User: The target is a nucleotidyltransferase family protein: MDTEKKLAALVKIAEILNQNGITWAVGASSLLYIKGITHDFHDIDIMISENDVEKVKALLSDYETLQQRIPNAQYKSKAFLEYMIEGIEFDIIAGFTIVAEDVEHYFPLKKENIKEITFIDNMPIPLQSVEEWKTYYSLMGKIEKAQMIELHLKD

The starting design is a 68-residue minibinder: RPFADKIIEPIMQYLRNILGDYKGVDLLGYDMEVSPDGKIIVLMLDVYLMDKDGKESVLELEVTLREN

Computed backbone of the complex, before any changes:
């Protein structure tokens, strides 16, 4: 029930992003759920192209924004936008950057890297790969998440 | 077949839209798997691409259809 509401909120935002030509994809915990690696998620995490940041802000201007994120040593993404939409927290990230061992690892979203699409309620939802998220979780030190993905890939 | 018209063609229209600068975007073929309960369909598409410079390639795309 709660998961159905989260997915419905995703479909609503997907319609807006798709209709406006935004380069985007779902990542992190909602990706793992969609791929069947986990059985729940809290937030919806969306990557966008850095070129679309201002357009996305304009498209979503009527939604409640959450408090601006204070930069921390681990995450230095070019943009990190947080919205409350239908009671669900959406994190929208451009220029995804992970700091590990004092090195910045920069992973911008590009349309040629999107190789998987899921349709939920007839709405196309582009997905990041679980392989790239295994790398991201490893760099973040989230080893359990990375191992869950590794086991899924052996299937 | 009605499945192809209702499922494959909308997928190809979406791809042609997001790859609008390509000279060619055509389906070469697909394989299909259906979950035991019938609620999830997974398509593995091979899509022919010709970019604006005439360079040809094949995109292997996974498409999943599910009800919320």
């Amino acid at each position: 029930m709660d998961t159905e509401k989260k997915l419905a909120a995703l479909v609503k935002i997907a319609e807006i992003l798709n209709q406006n030509g935004i380069t985007w994809a779902v990542g992190a915990s909602s990706l793992l759920y969609i791929k069947g690696i986990t059985h729940d998620f809290h937030d919806i995490d969306i990557m966008i192209s850095e070129n679309d940041v201002e357009k996305v802000k304009a498209l979503l201007s009527d939604y409640e924004t959450l408090q601006q994120r204070i930069p921390n040593a681990q995450y230095k993404s070019k943009a990190f936008l947080e919205y409350m939409i239908e009671g669900i927290e959406f994190d929208i990230i451009a220029g995804f950057t992970i700091v590990a061992e004092d090195v910045e690892h920069y992973f911008p979203l590009k349309k040629e890297n999107i190789k998987e699409i899921t349709f939920i309620d007839n709405m196309p939802i582009p997905l990041q790969s679980v392989e790239e998220w295994k790398t991201y979780y490893s760099l973040m030190g989230k080893i359990e998440k990375a191992q869950m993905i590794e086991l899924h890939l052996k299937d | 077949r009605p499945f192809a018209d209702k499922i494959i063609e909308p997928i190809m229209q979406y791809l042609r839209n997001i790859l609008g600068d390509y000279k060619g975007v055509d389906l070469l073929g697909y394989d299909m798997e259906v979950s035991p309960d019938g609620k999830i369909i997974v398509l593995m598409l091979d899509v022919y691409l010709m970019d604006k410079d005439g360079k040809e390639s094949v995109l292997e795309l996974e498409v999943t259809l599910r009800e919320n």

Where do they meet?

Expert: The binder's third strand pairs with a stretch of the target running from Lys115 to Phe119. Binder Glu62, Thr64 and Arg66 supply backbone hydrogen bonds. Binder Leu61 lies against target Lys115, Glu116 and Ile117, while binder Val63 and Leu65 touch target Phe119. From the binder's first helix, Ile11 also reaches that ring, and Tyr14 rests on target Asn18, Ile117 and Pro124. All structures and binding effects here are computed predictions, not experimental measurements.

User: Call the best design so far the parent, and compare each round with it. What do I11T and Y14F do to the start?

Expert: Predicted affinity increases, and this variant becomes the parent. Binder Phe14 keeps target Asn18 and Ile117 and trades Pro124 for Pro126. The smaller Thr11 only grazes target Ile117 and Phe119, while binder Ile7 and Pro10 now meet Phe119. Dropping the tyrosine hydroxyl may suit this largely nonpolar patch, or the helix may settle better, but neither change can be credited alone.

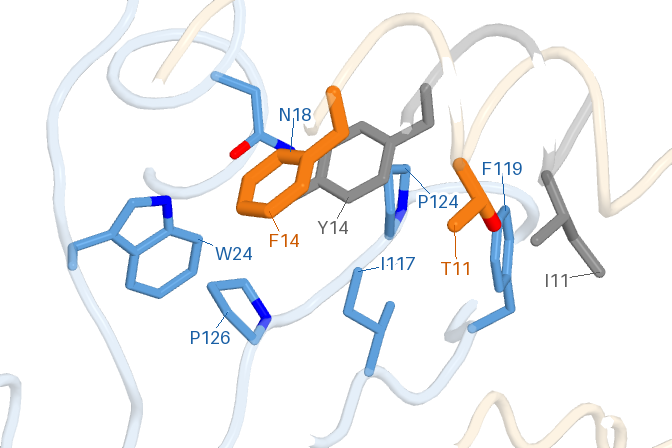
Y14F and I11T near target Asn18, Ile117, Phe119, Pro124 and Pro126, with old side chains gray, new ones orange and target residues blue. Throughout, dashed lines are the polar contacts of just the one model drawn; a bond that most other predictions lack is treated as absent in the text.

User: What about Y22F with V63L?

Expert: Predicted affinity decreases sharply, so the parent stays. In the parent, loop residue Tyr22 brushes target Lys111 and Glu112, and strand residue Val63 sits against target Phe119. The variant cannot be placed reliably, so its contacts are unknown. Leucine may fit the paired strand less well than valine, though the lost hydroxyl could also matter.

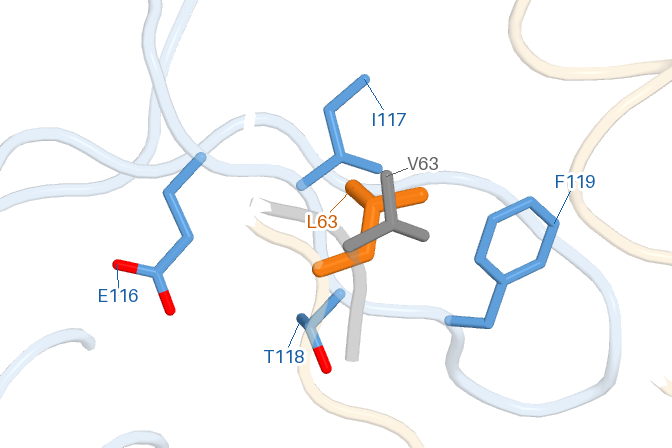
V63L, laid onto the parent's pose, beside target Glu116 through Phe119.

User: How does F14T fare alone?

Expert: It brings a large decrease in predicted affinity and is dropped. Binder Phe14 covers target Asn18, Ile117 and Pro126, whereas threonine yields no dependable model of the complex. A short, polar side chain probably cannot fill that patch from the helix.

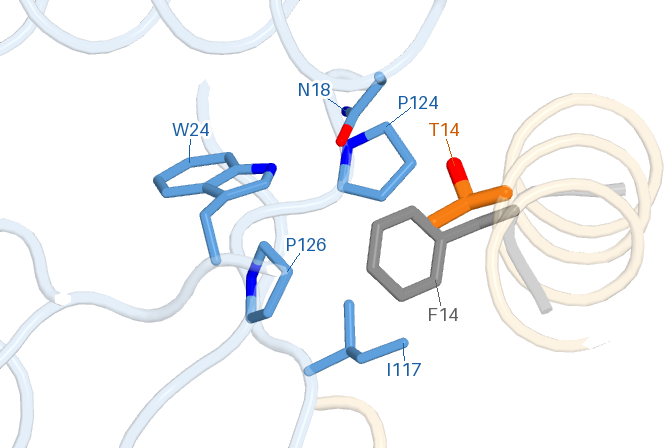
F14T with target Asn18, Trp24, Ile117, Pro124 and Pro126.

User: And I7V together with F14N?

Expert: Predicted affinity again decreases steeply, and the parent stands. Its Ile7 touches target Phe119 and its Phe14 covers the patch around target Ile117, but where the variant sits is uncertain. Given the threonine result, polar asparagine is the likelier cause, although this round does not separate the changes.

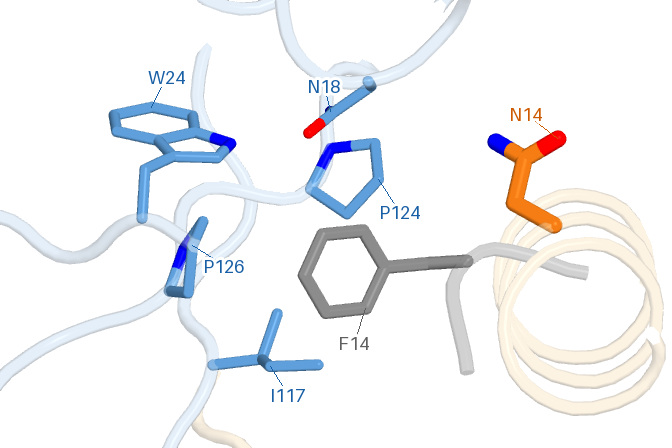
F14N, laid onto the parent's pose, near target Asn18, Ile117, Pro124 and Pro126.

User: What happens when E62K reverses a charge on the strand?

Expert: Predicted affinity increases, and Lys62 is carried forward. Both residues make backbone hydrogen bonds to target Lys115 and Ile117 and lie against target Glu116. Lysine removes the like-charge pairing with Glu116 but introduces one with target Lys35, and binder Thr64 loses its backbone bond to target Phe119. Relief of the repulsion at Glu116 plausibly outweighs those costs.

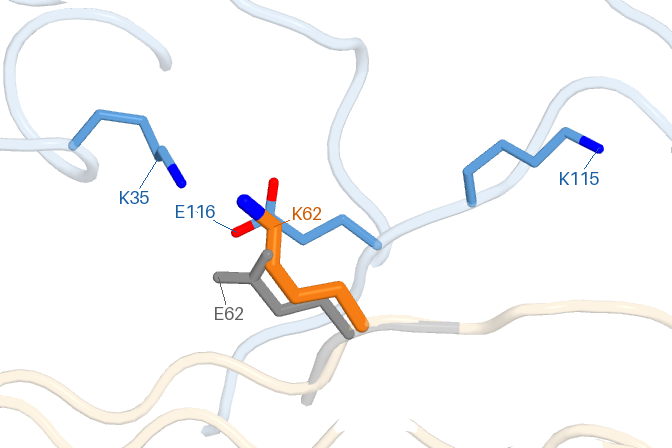
E62K among target Lys35, Lys115 and Glu116.

User: What does R66K do?

Expert: Predicted affinity is about the same, so Arg66 remains. On the binder's strand, arginine leans on target Lys35, while lysine instead hydrogen-bonds to the backbone of target Ile34. The two long, positive side chains seem to offer comparable contacts.

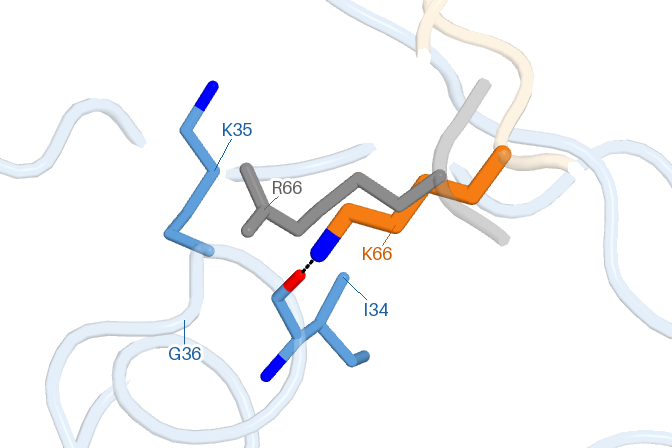
R66K beside target Ile34, Lys35 and Gly36.

User: How about L19Y, in the loop after the first helix?

Expert: Predicted affinity increases greatly, making this the new parent. Binder Leu19 rests against target Lys111; tyrosine keeps that contact and adds a hydrogen bond to the lysine's backbone. Binder Tyr22 also settles against Lys111. A ring with a polar tip can pack and hydrogen-bond at once, which may anchor the loop.

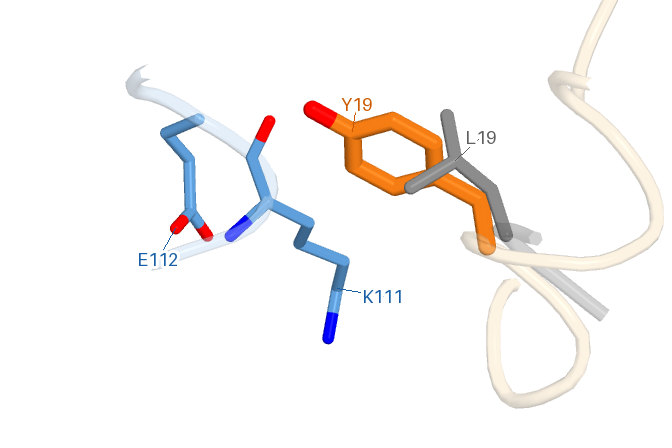
L19Y with target Lys111 and Glu112.

User: Back on the helix, what comes of T11L?

Expert: A large decrease in predicted affinity, so Thr11 is kept. Either residue touches target Ile117, but the surroundings shift. Binder Pro10 leaves target Phe119, binder Leu61 exchanges target Glu116 for Ile117, and binder Thr64 regains its backbone bond to Phe119. The bulkier leucine may displace the helix, though these contacts hardly explain so large an effect.

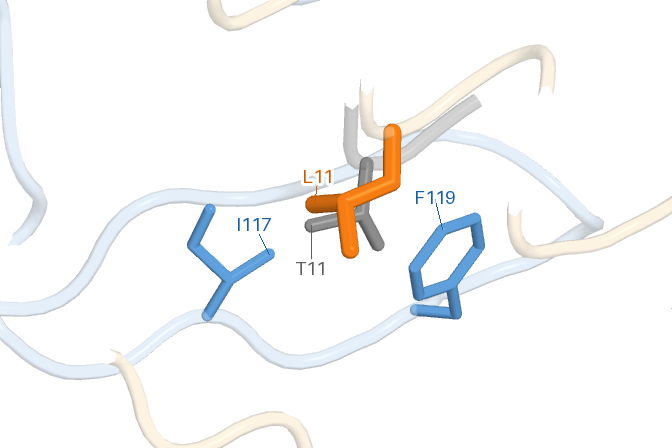
T11L next to target Ile117 and Phe119.

User: What if E9A, P10L, I18L and L65A come together?

Expert: Predicted affinity increases, and all four pass into the parent. On the binder's helix, position 9 has no lasting target contact either way, Leu10 touches target Phe119 as proline does, and position 18 moves from target Gly21 to Thr23 and Lys111. On the strand, Ala65 still reaches Phe119. Binder Thr64 recovers its backbone bond to Phe119 but loses a hydrogen bond to target Glu116, and binder Tyr22 leaves Lys111. A better fit around Phe119 is possible, but no single change is isolated.

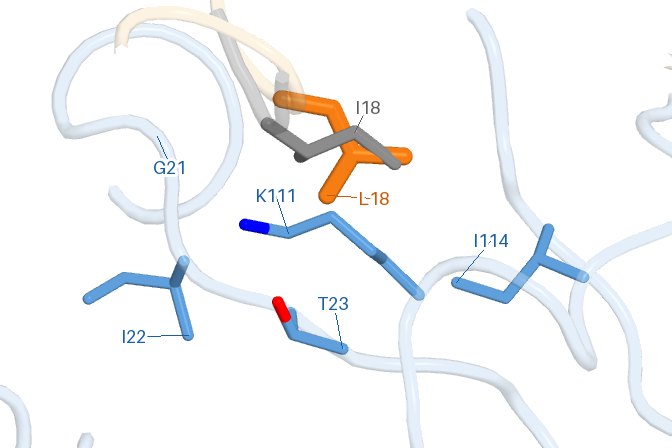
I18L near target Gly21, Thr23 and Lys111.

User: What does I7V do by itself?

Expert: Predicted affinity holds steady, and the parent keeps Ile7. Valine is a carbon smaller but still contacts target Phe119. This supports blaming asparagine for the earlier result of I7V with F14N, although the parent has since changed.

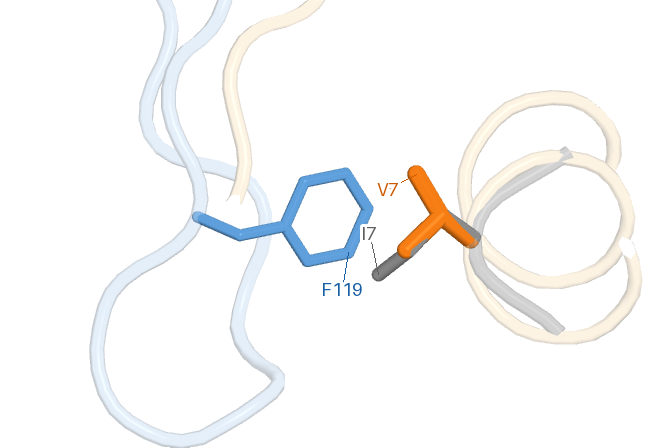
I7V beside target Phe119.

User: And N17I, further along the helix?

Expert: There is no appreciable change in predicted affinity, so Asn17 stays. Its hydrogen bond to the backbone of target Asn18 gives way to glancing contact with target Asn18, Gln19 and Gly21. That bond apparently adds little, perhaps because water can replace it.

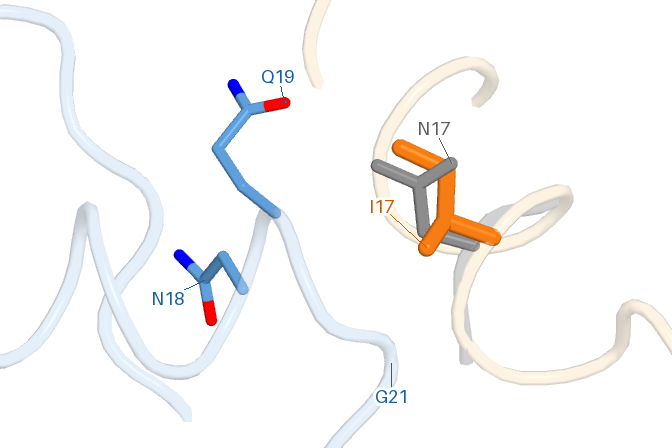
N17I with target Asn18, Gln19 and Gly21.

User: How does F14L compare?

Expert: Predicted affinity is roughly level, and Phe14 is retained. Leucine still covers target Asn18, Ile117 and Pro124, though not Pro126. Binder Thr11 loses target Ile117, and binder Thr64 loses its bond to target Thr118. Set beside F14T, this suggests that the patch needs a sizeable nonpolar side chain, not necessarily a ring.

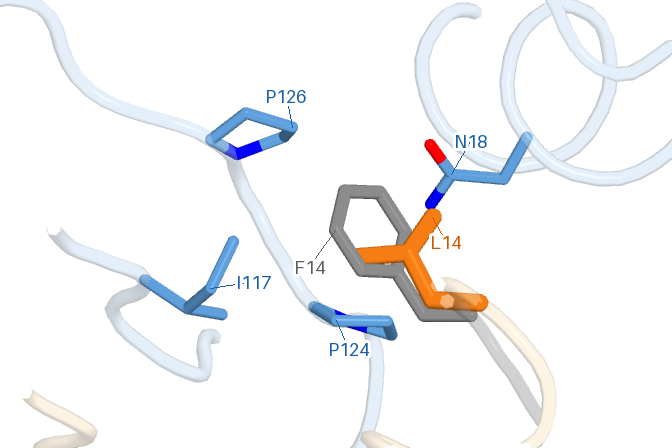
F14L against target Asn18, Ile117, Pro124 and Pro126.

User: What follows from adding a charge with L10R?

Expert: Predicted affinity hardly moves, and Leu10 remains. Like leucine, arginine lies against target Phe119; it also reaches target Asn122 and hydrogen-bonds to its backbone. Arginine's hydrocarbon stem can probably stand in for leucine, with no net benefit from the extra bond.

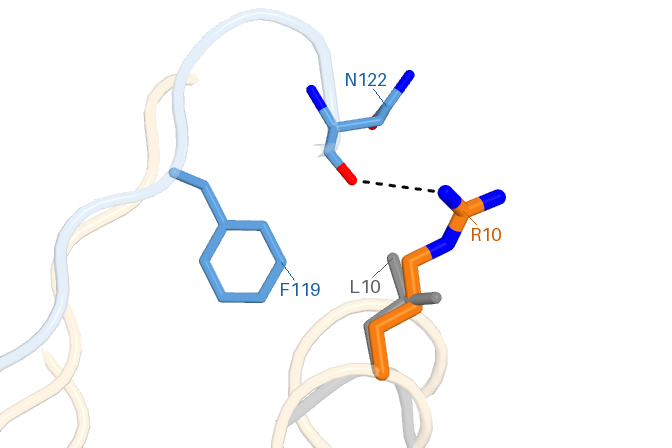
L10R near target Phe119 and Asn122.

User: What about L18G?

Expert: It leaves predicted affinity essentially unchanged and is not adopted. Binder Leu18 contacts target Thr23 and Lys111, while glycine only skims target Gly21. Binder Tyr19 shifts from Lys111 to target Thr23 and Trp24, bonding to the latter's backbone, and binder Thr11 loses target Ile117. The tyrosine's new contacts may compensate for the missing side chain.

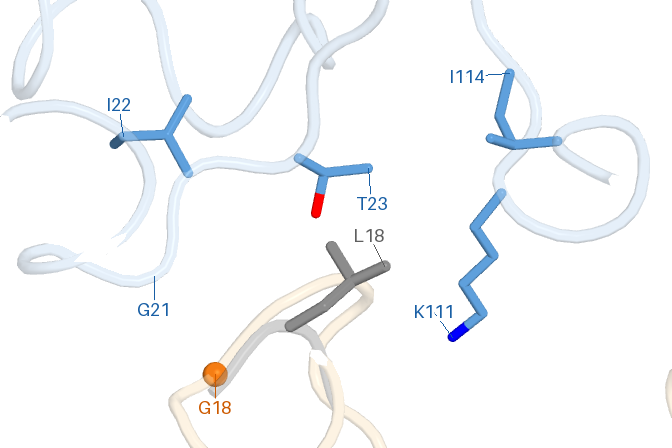
L18G with target Gly21, Thr23 and Lys111.

User: How does Y19E turn out?

Expert: Predicted affinity decreases, so Tyr19 stays. Glutamate makes no persistent target contact, giving up both the packing and the backbone bond at target Lys111. On the binder's helix, Thr11 loses target Ile117, and Phe14 loses target Asn18 and Pro126. New contacts from binder Tyr22, Leu59 and Thr64 apparently fall short of replacing these. An opposite charge alone seems insufficient to engage that lysine.

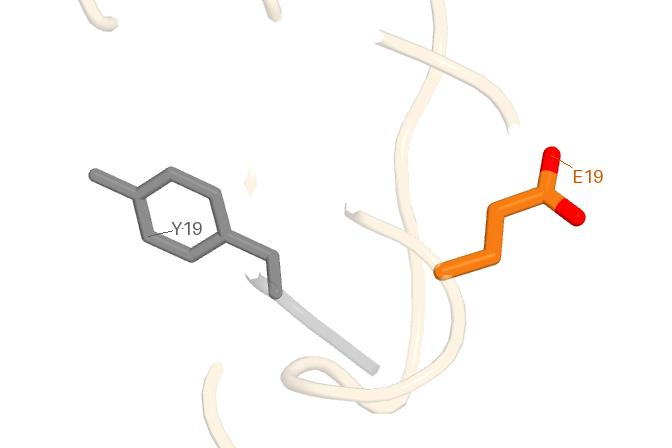
Y19E, with the parent binder laid onto the new pose.

User: On the strand, what does A65M do?

Expert: This change decreases predicted affinity, and the parent keeps Ala65. Both side chains touch target Phe119, but with methionine, binder Thr64 loses its backbone bond to Phe119 and gains a hydrogen bond to target Glu116. That reverses the exchange seen in the round containing L65A, suggesting that a small residue here eases strand pairing.

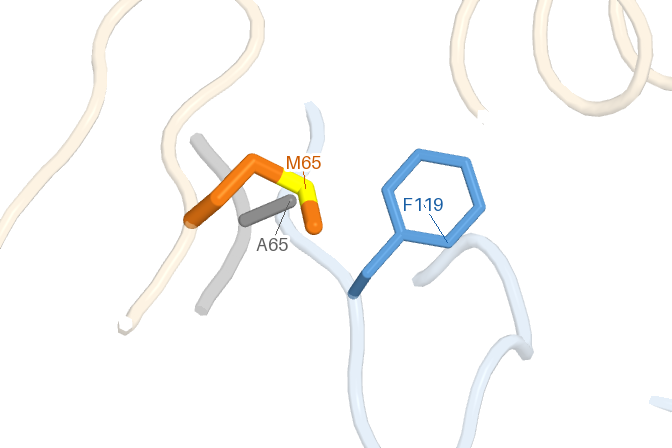
A65M beside target Phe119.

User: And V58I?

Expert: Predicted affinity is much the same, and Val58 stays. Neither residue at this binder strand position keeps contact with the target, so the extra carbon probably has little to act on.

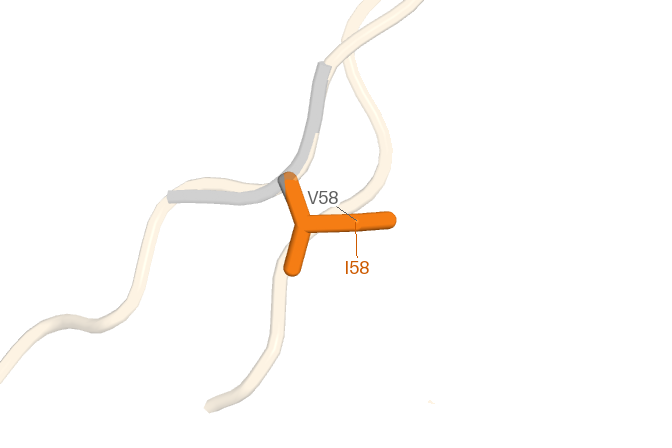
V58I, with no target residue near enough to be drawn.

User: What do V63G and T64H do together?

Expert: They decrease predicted affinity, and neither is kept. Binder Val63 lies against target Ile117 and Phe119, whereas glycine scarcely reaches Ile117. Binder His64 preserves threonine's backbone bonds and adds packing and a hydrogen bond at target Thr118. The lost nonpolar contact and glycine's flexibility are plausible causes, though histidine cannot be cleared.

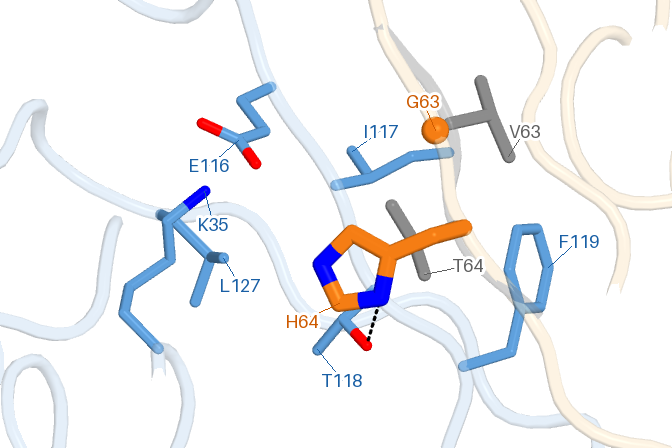
T64H and V63G near target Glu116, Ile117, Thr118 and Phe119.

User: What about combining F14V, Y22S, V63S and T64Y?

Expert: Predicted affinity decreases greatly, leaving the parent in place. Of the patch under binder Phe14, valine retains only target Pro124. Binder Ser22 loses tyrosine's hydrogen bond to target Glu112, and binder Ser63 merely brushes target Ile117 and Phe119. Binder Tyr64 keeps the strand pairing, bonds to target Glu116 and lies against Glu116, Thr118 and Leu127. Contacts from binder Thr11 to Ile117 and binder Leu61 to Glu116 also disappear. Thinner nonpolar packing probably outweighs the additions, but the blame cannot be divided.

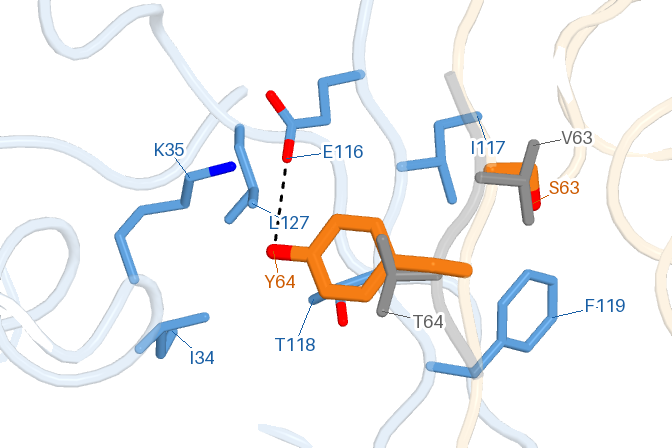
T64Y and V63S with target Glu116, Ile117, Thr118, Phe119 and Leu127.

User: Which design ranks best overall?

Expert: The parent formed in the ninth round, whose predicted affinity is far above that of the start and whose interface is modelled with confidence. It carries E9A, P10L, I11T, Y14F, I18L, L19Y, E62K and L65A.

Its sequence is: RPFADKIIALTMQFLRNLYGDYKGVDLLGYDMEVSPDGKIIVLMLDVYLMDKDGKESVLELKVTAREN

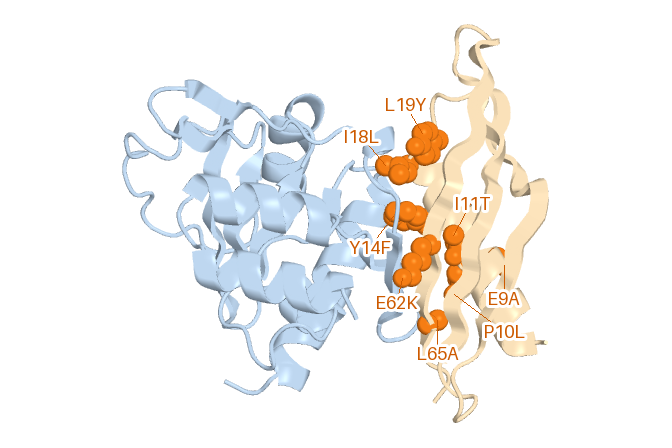
The whole final complex, with the target pale blue, the binder pale orange and side chains that differ from the start as orange spheres.

User: So what does this target want from a binder?

Expert: The predictions favor a strand that pairs, through binder positions 62 and 64, with the backbone of target Lys115, Ile117 and Phe119. Along that binder strand, they prefer lysine to glutamate at 62, beside target Glu116, and alanine to methionine at 65. Binder Leu61 and Val63 supply nonpolar packing. Every variant replacing Val63 ranks lower, although each carries other changes too.

On the binder's helix, they favor a sizeable hydrophobic residue at 14, phenylalanine or leucine, over target Asn18, Ile117 and Pro124, along with compact threonine at 11. In the binder's loop, they favor tyrosine at 19, which both lies against target Lys111 and bonds to its backbone. Binder positions 7, 10, 17, 18, 58 and 66 tolerate the single changes tried.

The predictions argue against short or polar side chains at binder position 14, leucine at 11, glutamate at 19 and methionine at 65. An added hydrogen bond does not by itself ensure higher predicted affinity, particularly when packing around target Ile117 and Phe119 is lost.